# Design review: a minibinder against AcuB

The binder covers a mixed surface on the putative bacterial acetoin utilization protein AcuB: loops rich in charged side chains, beside a helix that presents both aliphatic and polar groups.

Target sequence: MELSIADIMVTRVVTVEMDDRLQLVKEIFDQASFHHLPVVDEDGTLSGMLSERDLLRAISPHIGAIGETNRDQETLLKRVHQVMTREPVTIAPHKSLDDASLLMLEYSIGSLPVLEDGKLVGIITWKDLLRAYSHLGRRP

Starting binder, 65 residues: MTAREWAERDVRRWIAHGSGSPIAEIIARHVIEDYVRDNPEYRRALMEVAREHDRAYYEFLKRHA

This is the structural model for those sequences.
């Protein structure tokens, strides 16, 4: 049996848009178990990718702390397009799990947006790959 | 884009994230704060489009917009 990315990808993907503020991104990450957000246009075209690490680099570490100032809160007003990774590494849904694994290793990344005809159709993470491999019982 | 076209975009966004879901509500609250509060033309369009297309969003907007 040959599994493809389409067989295991998450299709219900939370996304943000280029003009969203980081305040929204932070609240999504505070509530979610995932750490990456694809950035899309209104037609579903992928514009970028934004990680929780990207967010933390861009905002004040004092947000939510005693001593927080208005200047600290202003770091949350930055827009997604100011922080996002443009031209992220992606994968097609017909590709193999091995193809996804090699891309993640080559680029040192933990997730891949899945594109079909330029449109975001899913996301796959290293945990999804590990889960799939563990069910296949594969050996080196 | 017109106010109605923007409103239709935001209603589609709500539905795409699961109408009434916690994530959809988070996104919608930020749309209200960023765009709706100070833009009465847009607010009217959004209420109208939501009323036509998604009862849960319409009710959410009544409480928060």
């Amino acid at each position: 049996m040959e599994l493809s990315i389409a067989d295991i990808m998450v299709t219900r993907v939370v996304t943000v848009e280029m003009d969203d503020r980081l305040q929204l991104v932070k609240e999504i990450f505070d509530q979610a178990s995932f750490h990456h957000l694809p950035v899309v246009d209104e037609d579903g075209t992928l514009s970028g990718m934004l990680s929780e690490r990207d967010l933390l680099r861009a905002i004040s570490p004092h947000i939510g702390a005693i001593g927080e100032t208005n200047r600290d809160q202003e770091t949350l007003l930055k827009r997604v397009h100011q922080v996002m990774t443009r031209e992220p590494v992606t994968i097609a849904p017909h590709k193999s799990l091995d193809d996804a694994s090699l891309l993640m290793l080559e680029y040192s990344i933990g997730s891949l947006p899945v594109l079909e005809d330029g449109k975001l159709v899913g996301i796959i993470t290293w945990k999804d790959l590990l889960r799939a491999y563990s069910h296949l019982g594969r050996r080196p | 884009m017109t106010a109605r076209e923007w409103a239709e975009r935001d209603v589609r966004r709500w539905i795409a994230h699961g109408s009434g879901s916690p994530i959809a509500e988070i996104i919608a609250r930020h749309v209200i704060e960023d765009y709706v509060r100070d833009n009465p033309e847009y607010r009217r369009a959004l209420m109208e489009v939501a009323r036509e297309h998604d009862r849960a969003y319409y009710e959410f907007l009544k409480r928060h917009a």

All structures and binding effects described here are computed, not measured.

On the binder's first helix, Arg9 and Arg13 meet target carboxylates, while His17 rests on target Val14. On its second helix, Ile23, Ile26, Ile27 and His30 supply packing, and Arg29 and Asp34 pair with target Glu27 and Arg21, respectively. Mutations always refer to the binder. Each variant is built from and compared with the reference, the best design so far.

## R9K, R13K, H30F

With R9K, R13K and H30F, predicted affinity is far lower than for the starting design. In the reference, binder Arg9 pairs with target Glu17 and Glu42, and binder Arg13 with target Glu17 and Asp20. Lysine keeps the charge with less reach, while phenylalanine cannot reproduce the hydrogen bond from binder His30 to target Glu27. Either may matter, but the variant has no reliable binding geometry to inspect.

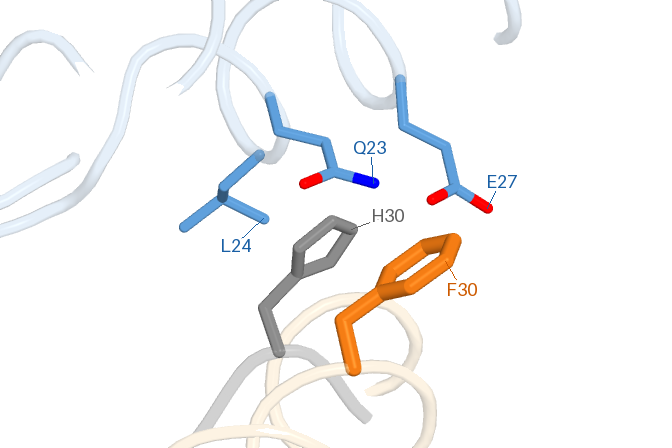
H30F overlaid on the reference pose near target Gln23, Leu24 and Glu27, with the old side chain gray, the new one orange and target residues blue. These views use one predicted model apiece and draw its polar contacts as dashes; the text follows the consensus of the predictions, so the two can differ.

## R13K, I23M, I27W

R13K, I23M and I27W are strongly disfavored by the calculation, which cannot place this variant confidently. Binder Ile23 and Ile27 sit against target Val14 and Leu24 in the reference. Longer or bulkier replacements may fit that patch poorly, and lysine may weaken the salt bridges at position 13.

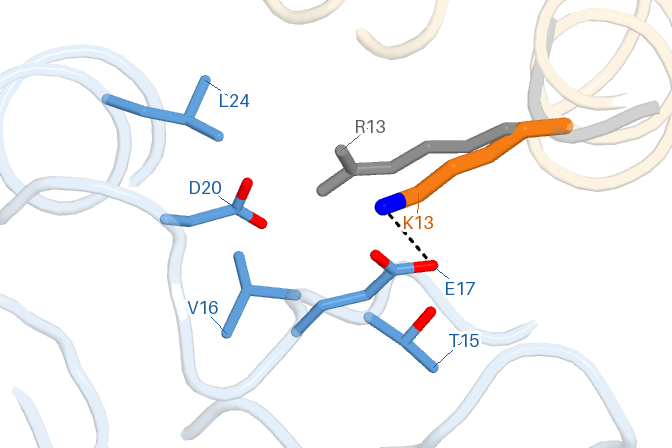
R13K beside target Glu17 and Asp20.

## R13Q, R29E, Y35M

Together, R13Q, R29E and Y35M are predicted to impair binding severely. No dependable pose emerges, but charge offers an explanation: glutamine cannot form Arg13's salt bridges, and R29E would put an acid opposite target Glu27. Binder Tyr35 only grazes target Asp19 and Arg79 in the reference.

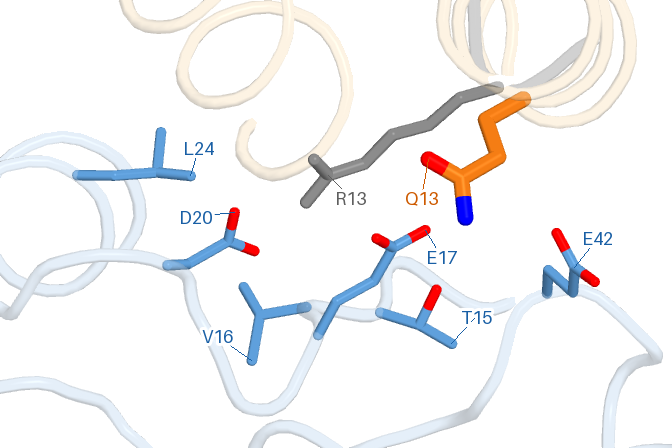
R13Q on the reference pose, with target Glu17, Asp20 and Glu42.

## H17F, I23V, R29P

Predicted affinity is much lower with H17F, I23V and R29P, and the binder's placement is uncertain. Phenylalanine cannot make the hydrogen bond from binder His17 to the backbone of target Thr15, and valine offers target Val14 less surface. Proline removes a salt-bridging side chain and may distort the second helix.

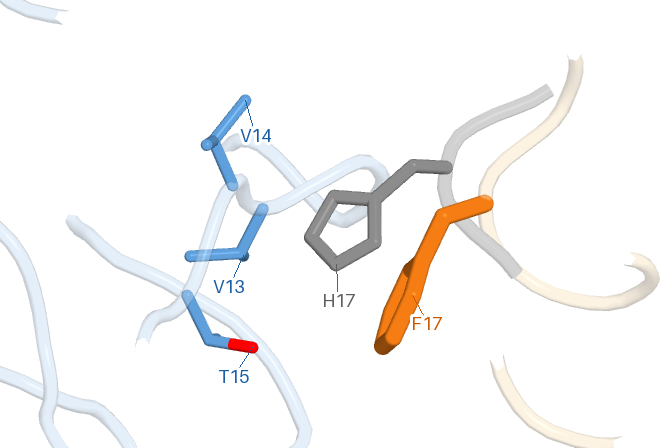
H17F on the reference pose, with target Val13, Val14 and Thr15.

## H30F, D34E, Y35K

H30F, D34E and Y35K are predicted to destabilize the complex greatly, leaving no trustworthy pose. Binder position 30 again loses its hydrogen-bonding ability, and a longer acid at 34 may meet target Arg21 poorly. The contribution of Y35K cannot be separated here.

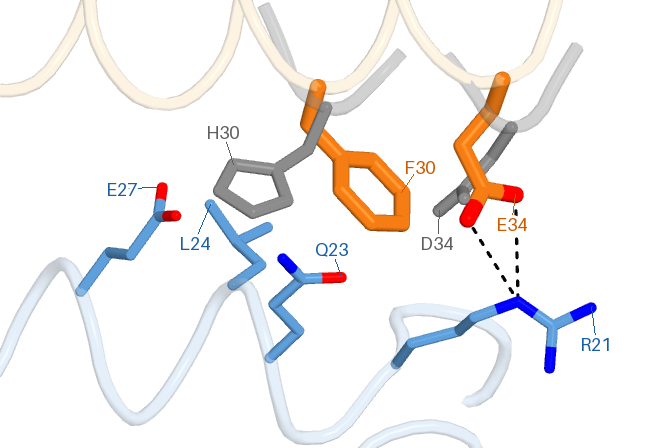
H30F and D34E near target Arg21, Gln23, Leu24 and Glu27.

## R12I, R13W, R29K

The calculation heavily disfavors R12I, R13W and R29K and settles on no clear binding mode. Binder Arg12 only brushes target Glu42, so losing Arg13's salt bridges seems the likelier cost. Lysine at 29 may also pair less well with target Glu27.

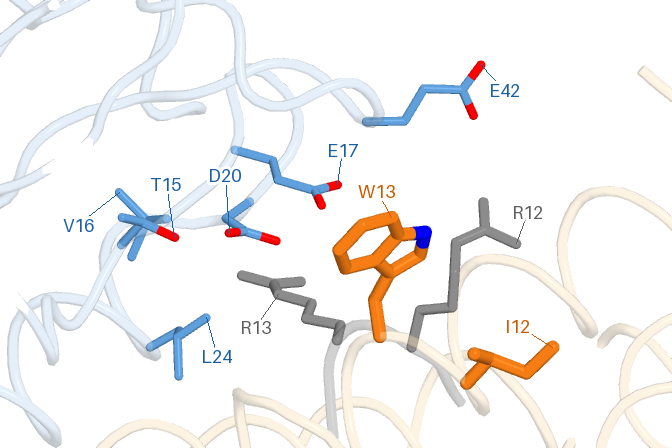
R13W and R12I on the reference pose, with target Glu17, Asp20 and Glu42.

## R9Q, R13L, H30L

R9Q, R13L and H30L give far lower predicted affinity. The new contacts cannot be read reliably, but the binder has surrendered both positive charges that pair with target Glu17, along with the polar ring facing target Glu27.

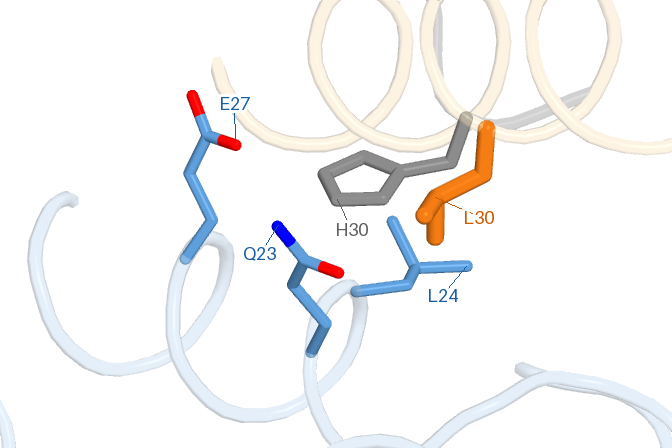
H30L on the reference pose, with target Gln23, Leu24 and Glu27.

## I26L, I27F, R29Y

Combining I26L, I27F and R29Y is predicted to impair binding sharply, with no convincing pose. Binder Ile26 normally lies against target Glu27 and Gln31. Reshaping both isoleucines while removing Arg29's charge plausibly spoils the fit to the target helix. The starting design remains the reference.

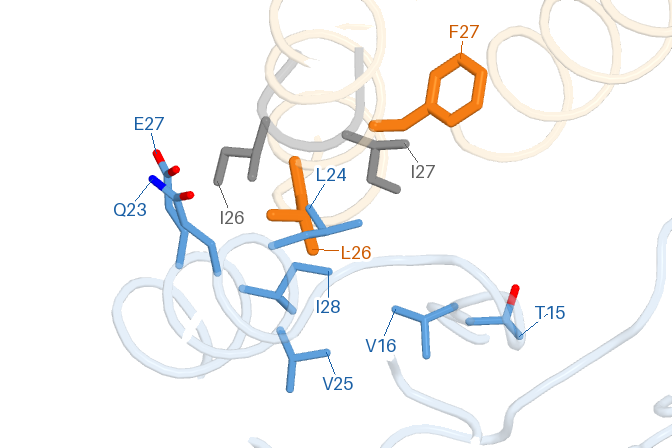
I26L and I27F near target Leu24, Glu27 and Ile28.

## R9K, I15L, P22E

R9K, I15L and P22E are predicted to improve binding, and all three are carried forward. Binder Lys9 keeps the salt bridge to target Glu17 and still rests against Glu42, though without that ion pair. Binder Leu15 makes no persistent contact, and Glu22 just reaches target Gln31.

Elsewhere, binder Ile27 loses its packing against target Leu24, and binder Asp34 its salt bridge to target Arg21, so the contacts do not explain the gain. One possibility is that glutamate suits the start of the second helix better than proline does.

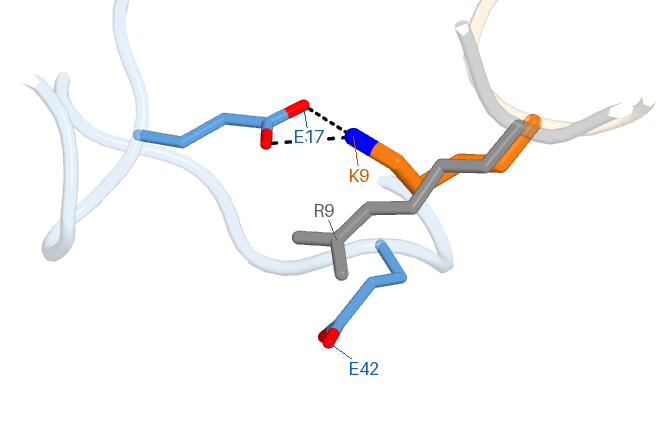
R9K beside target Glu17 and Glu42.

## H17L, E22A, Y35R

H17L, E22A and Y35R bring predicted affinity far below that of the new reference. Binder Leu17 still covers target Val14 but cannot hydrogen-bond to Thr15. Binder Ala22 no longer reaches target Gln31, and binder Arg35 gives up a hydrogen bond that Tyr35 makes to the backbone of target Asp19 in this reference.

The interface also shifts. Binder Arg13 trades packing against target Glu17 for a hydrogen bond to the Thr15 backbone, and binder Ile23 and Ile27 meet target Ile28. These additions apparently do not compensate.

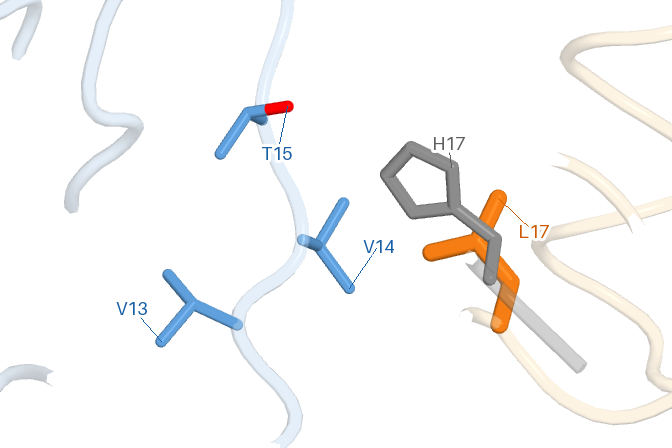
H17L beside target Val13, Val14 and Thr15.

## Y35K

Y35K alone is predicted to stabilize the complex and joins the reference. The hydrogen bond to target Asp19 disappears, and the lysine finds no steady partner. However, binder Ile27 regains target Leu24, and binder Asp34 now forms salt bridges with target Arg21 and Arg79. The benefit therefore looks indirect, perhaps through better seating of the second helix. Removing tyrosine is no guarantee, since methionine, arginine and lysine itself all appear here in disfavored combinations.

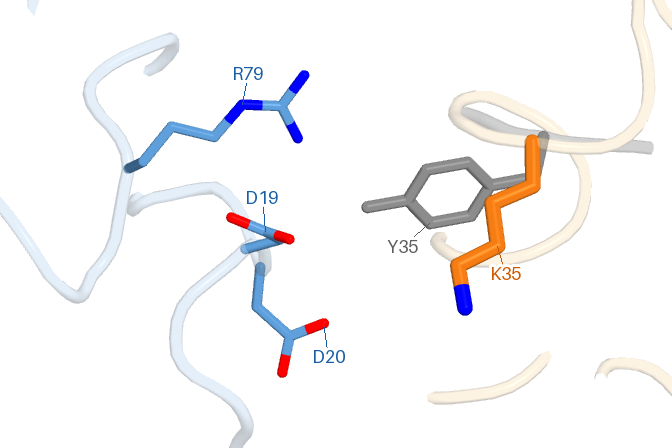
Y35K near target Asp19, Asp20 and Arg79.

## D10E, E33D, A56V

D10E, E33D and A56V leave predicted affinity essentially unchanged, so the reference stands. Binder positions 33 and 56 have no steady target contact before or after. Binder Asp34 gains packing against target Arg21, possibly offset by like charges drawing close: binder Glu10 to target Glu17, and binder Lys35 to target Arg79.

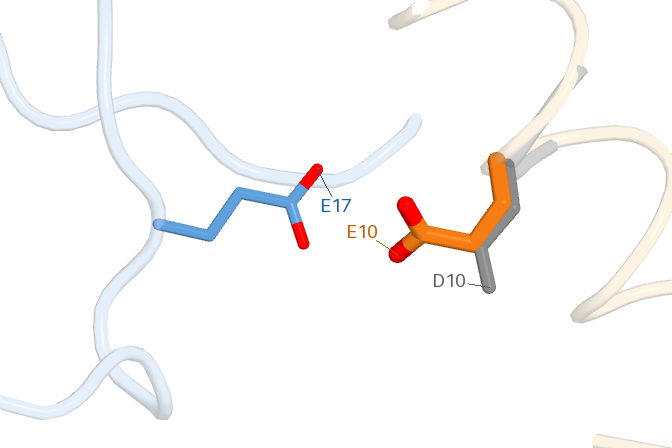
D10E beside target Glu17.

## E33D, V49A, A56V

E33D, V49A and A56V are strongly disfavored by the calculation, and the pose becomes unreliable. None of these positions steadily touches the target in the reference, so contacts offer no explanation. Changing the third and fourth helices together might disturb the binder's own packing.

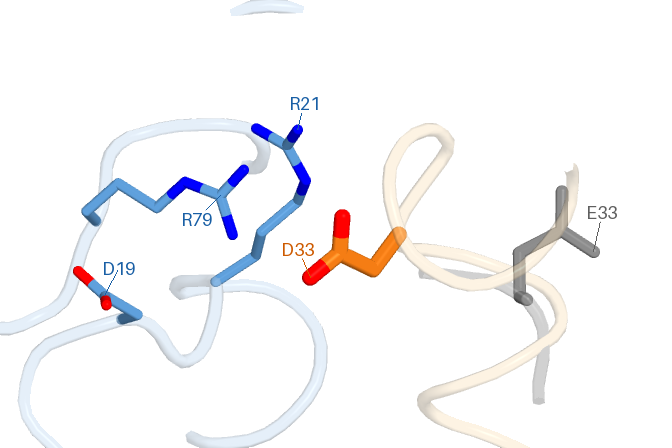
E33D on the reference pose, with target Asp19, Arg21 and Arg79.

## D10E, E33D, V49A

With D10E, E33D and V49A, predicted affinity is higher, and this variant becomes the reference. Binder Lys9 gains packing against target Glu17, as does binder Asp34 against target Arg21. Binder Glu10 and Lys35 again approach like charges, while Asp33 and Ala49 make no lasting contact.

Each mutation also occurs in a neutral or disfavored variant, so the gain seems to depend on the combination, perhaps through small adjustments of the fold.

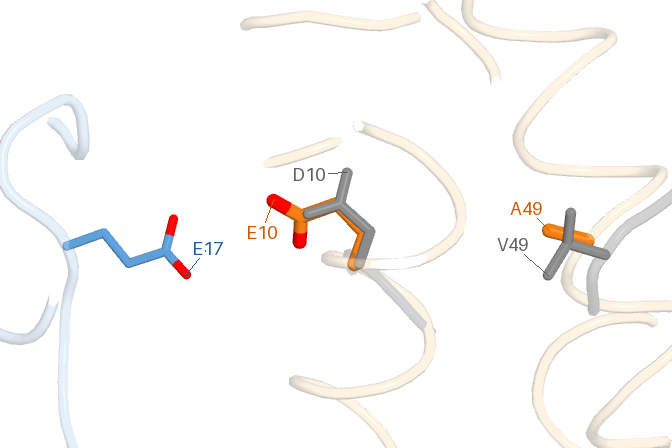
D10E and V49A, shown with target Glu17.

## R13K, R29G, K35H

R13K, R29G and K35H are predicted to destabilize the complex severely, and no pose is well supported. Glycine removes the salt bridge to target Glu27 and tends to loosen helices, while lysine may again fall short of Arg13. Any relief of repulsion near target Arg79 appears insufficient.

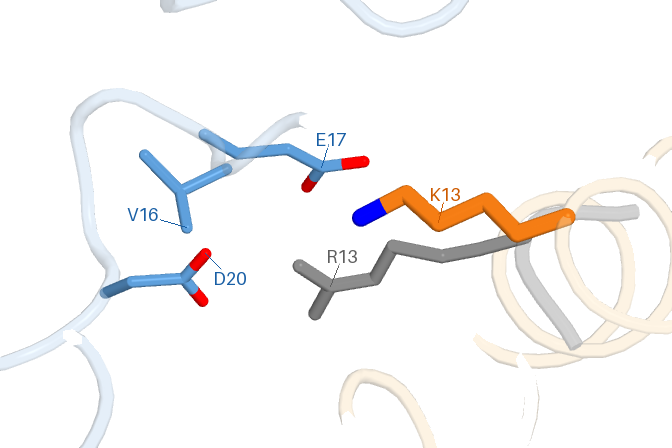
R13K on the reference pose, with target Val16, Glu17 and Asp20.

## I27N, R29H, H30N

For I27N, R29H and H30N, predicted affinity is far lower and the binding mode is unresolved. Asparagines would probably cover target Leu24 less well than binder Ile27 and His30 do, and a mostly neutral histidine is a weak substitute for arginine opposite target Glu27.

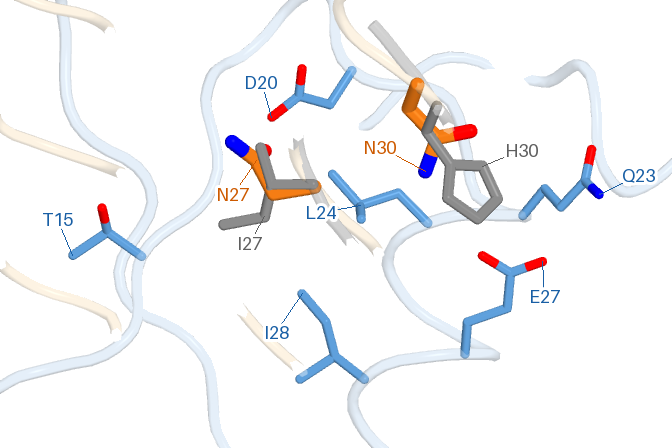
H30N and I27N near target Gln23, Leu24, Glu27 and Ile28.

## The resulting design

The best design carries R9K, D10E, I15L, P22E, E33D, Y35K and V49A. Its predicted affinity is far higher than that of the start, and its interface is modelled with confidence.

Final sequence: MTAREWAEKEVRRWLAHGSGSEIAEIIARHVIDDKVRDNPEYRRALMEAAREHDRAYYEFLKRHA

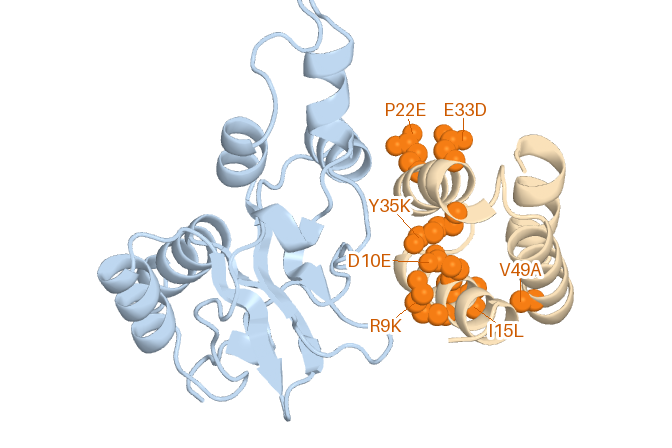
The final complex, with the target pale blue, the binder pale orange and side chains that differ from the start as orange spheres.

## What this target wants

The predictions favor complementary charges around a compact nonpolar patch. On the binder, that means Arg13 facing target Glu17 and Asp20, Arg29 facing target Glu27, and Asp34 facing target Arg21 and Arg79. Binder position 9 suits a positive side chain, and lysine serves there.

For packing, they favor isoleucines at binder positions 23, 26 and 27, against target Val14, Glu27 with Gln31, and Leu24, respectively. Binder His17 and His30 combine packing with hydrogen bonds, to the target's Thr15 backbone and to its Glu27.

Avoid replacing binder Arg13 or Arg29, even with lysine, exchanging those histidines for nonpolar residues, or making position 27 aromatic or polar. Every such variant is strongly disfavored by the calculation, although each contains other mutations, so no single requirement is isolated. The predicted gains come from keeping these central residues while varying the rim and the supporting fold.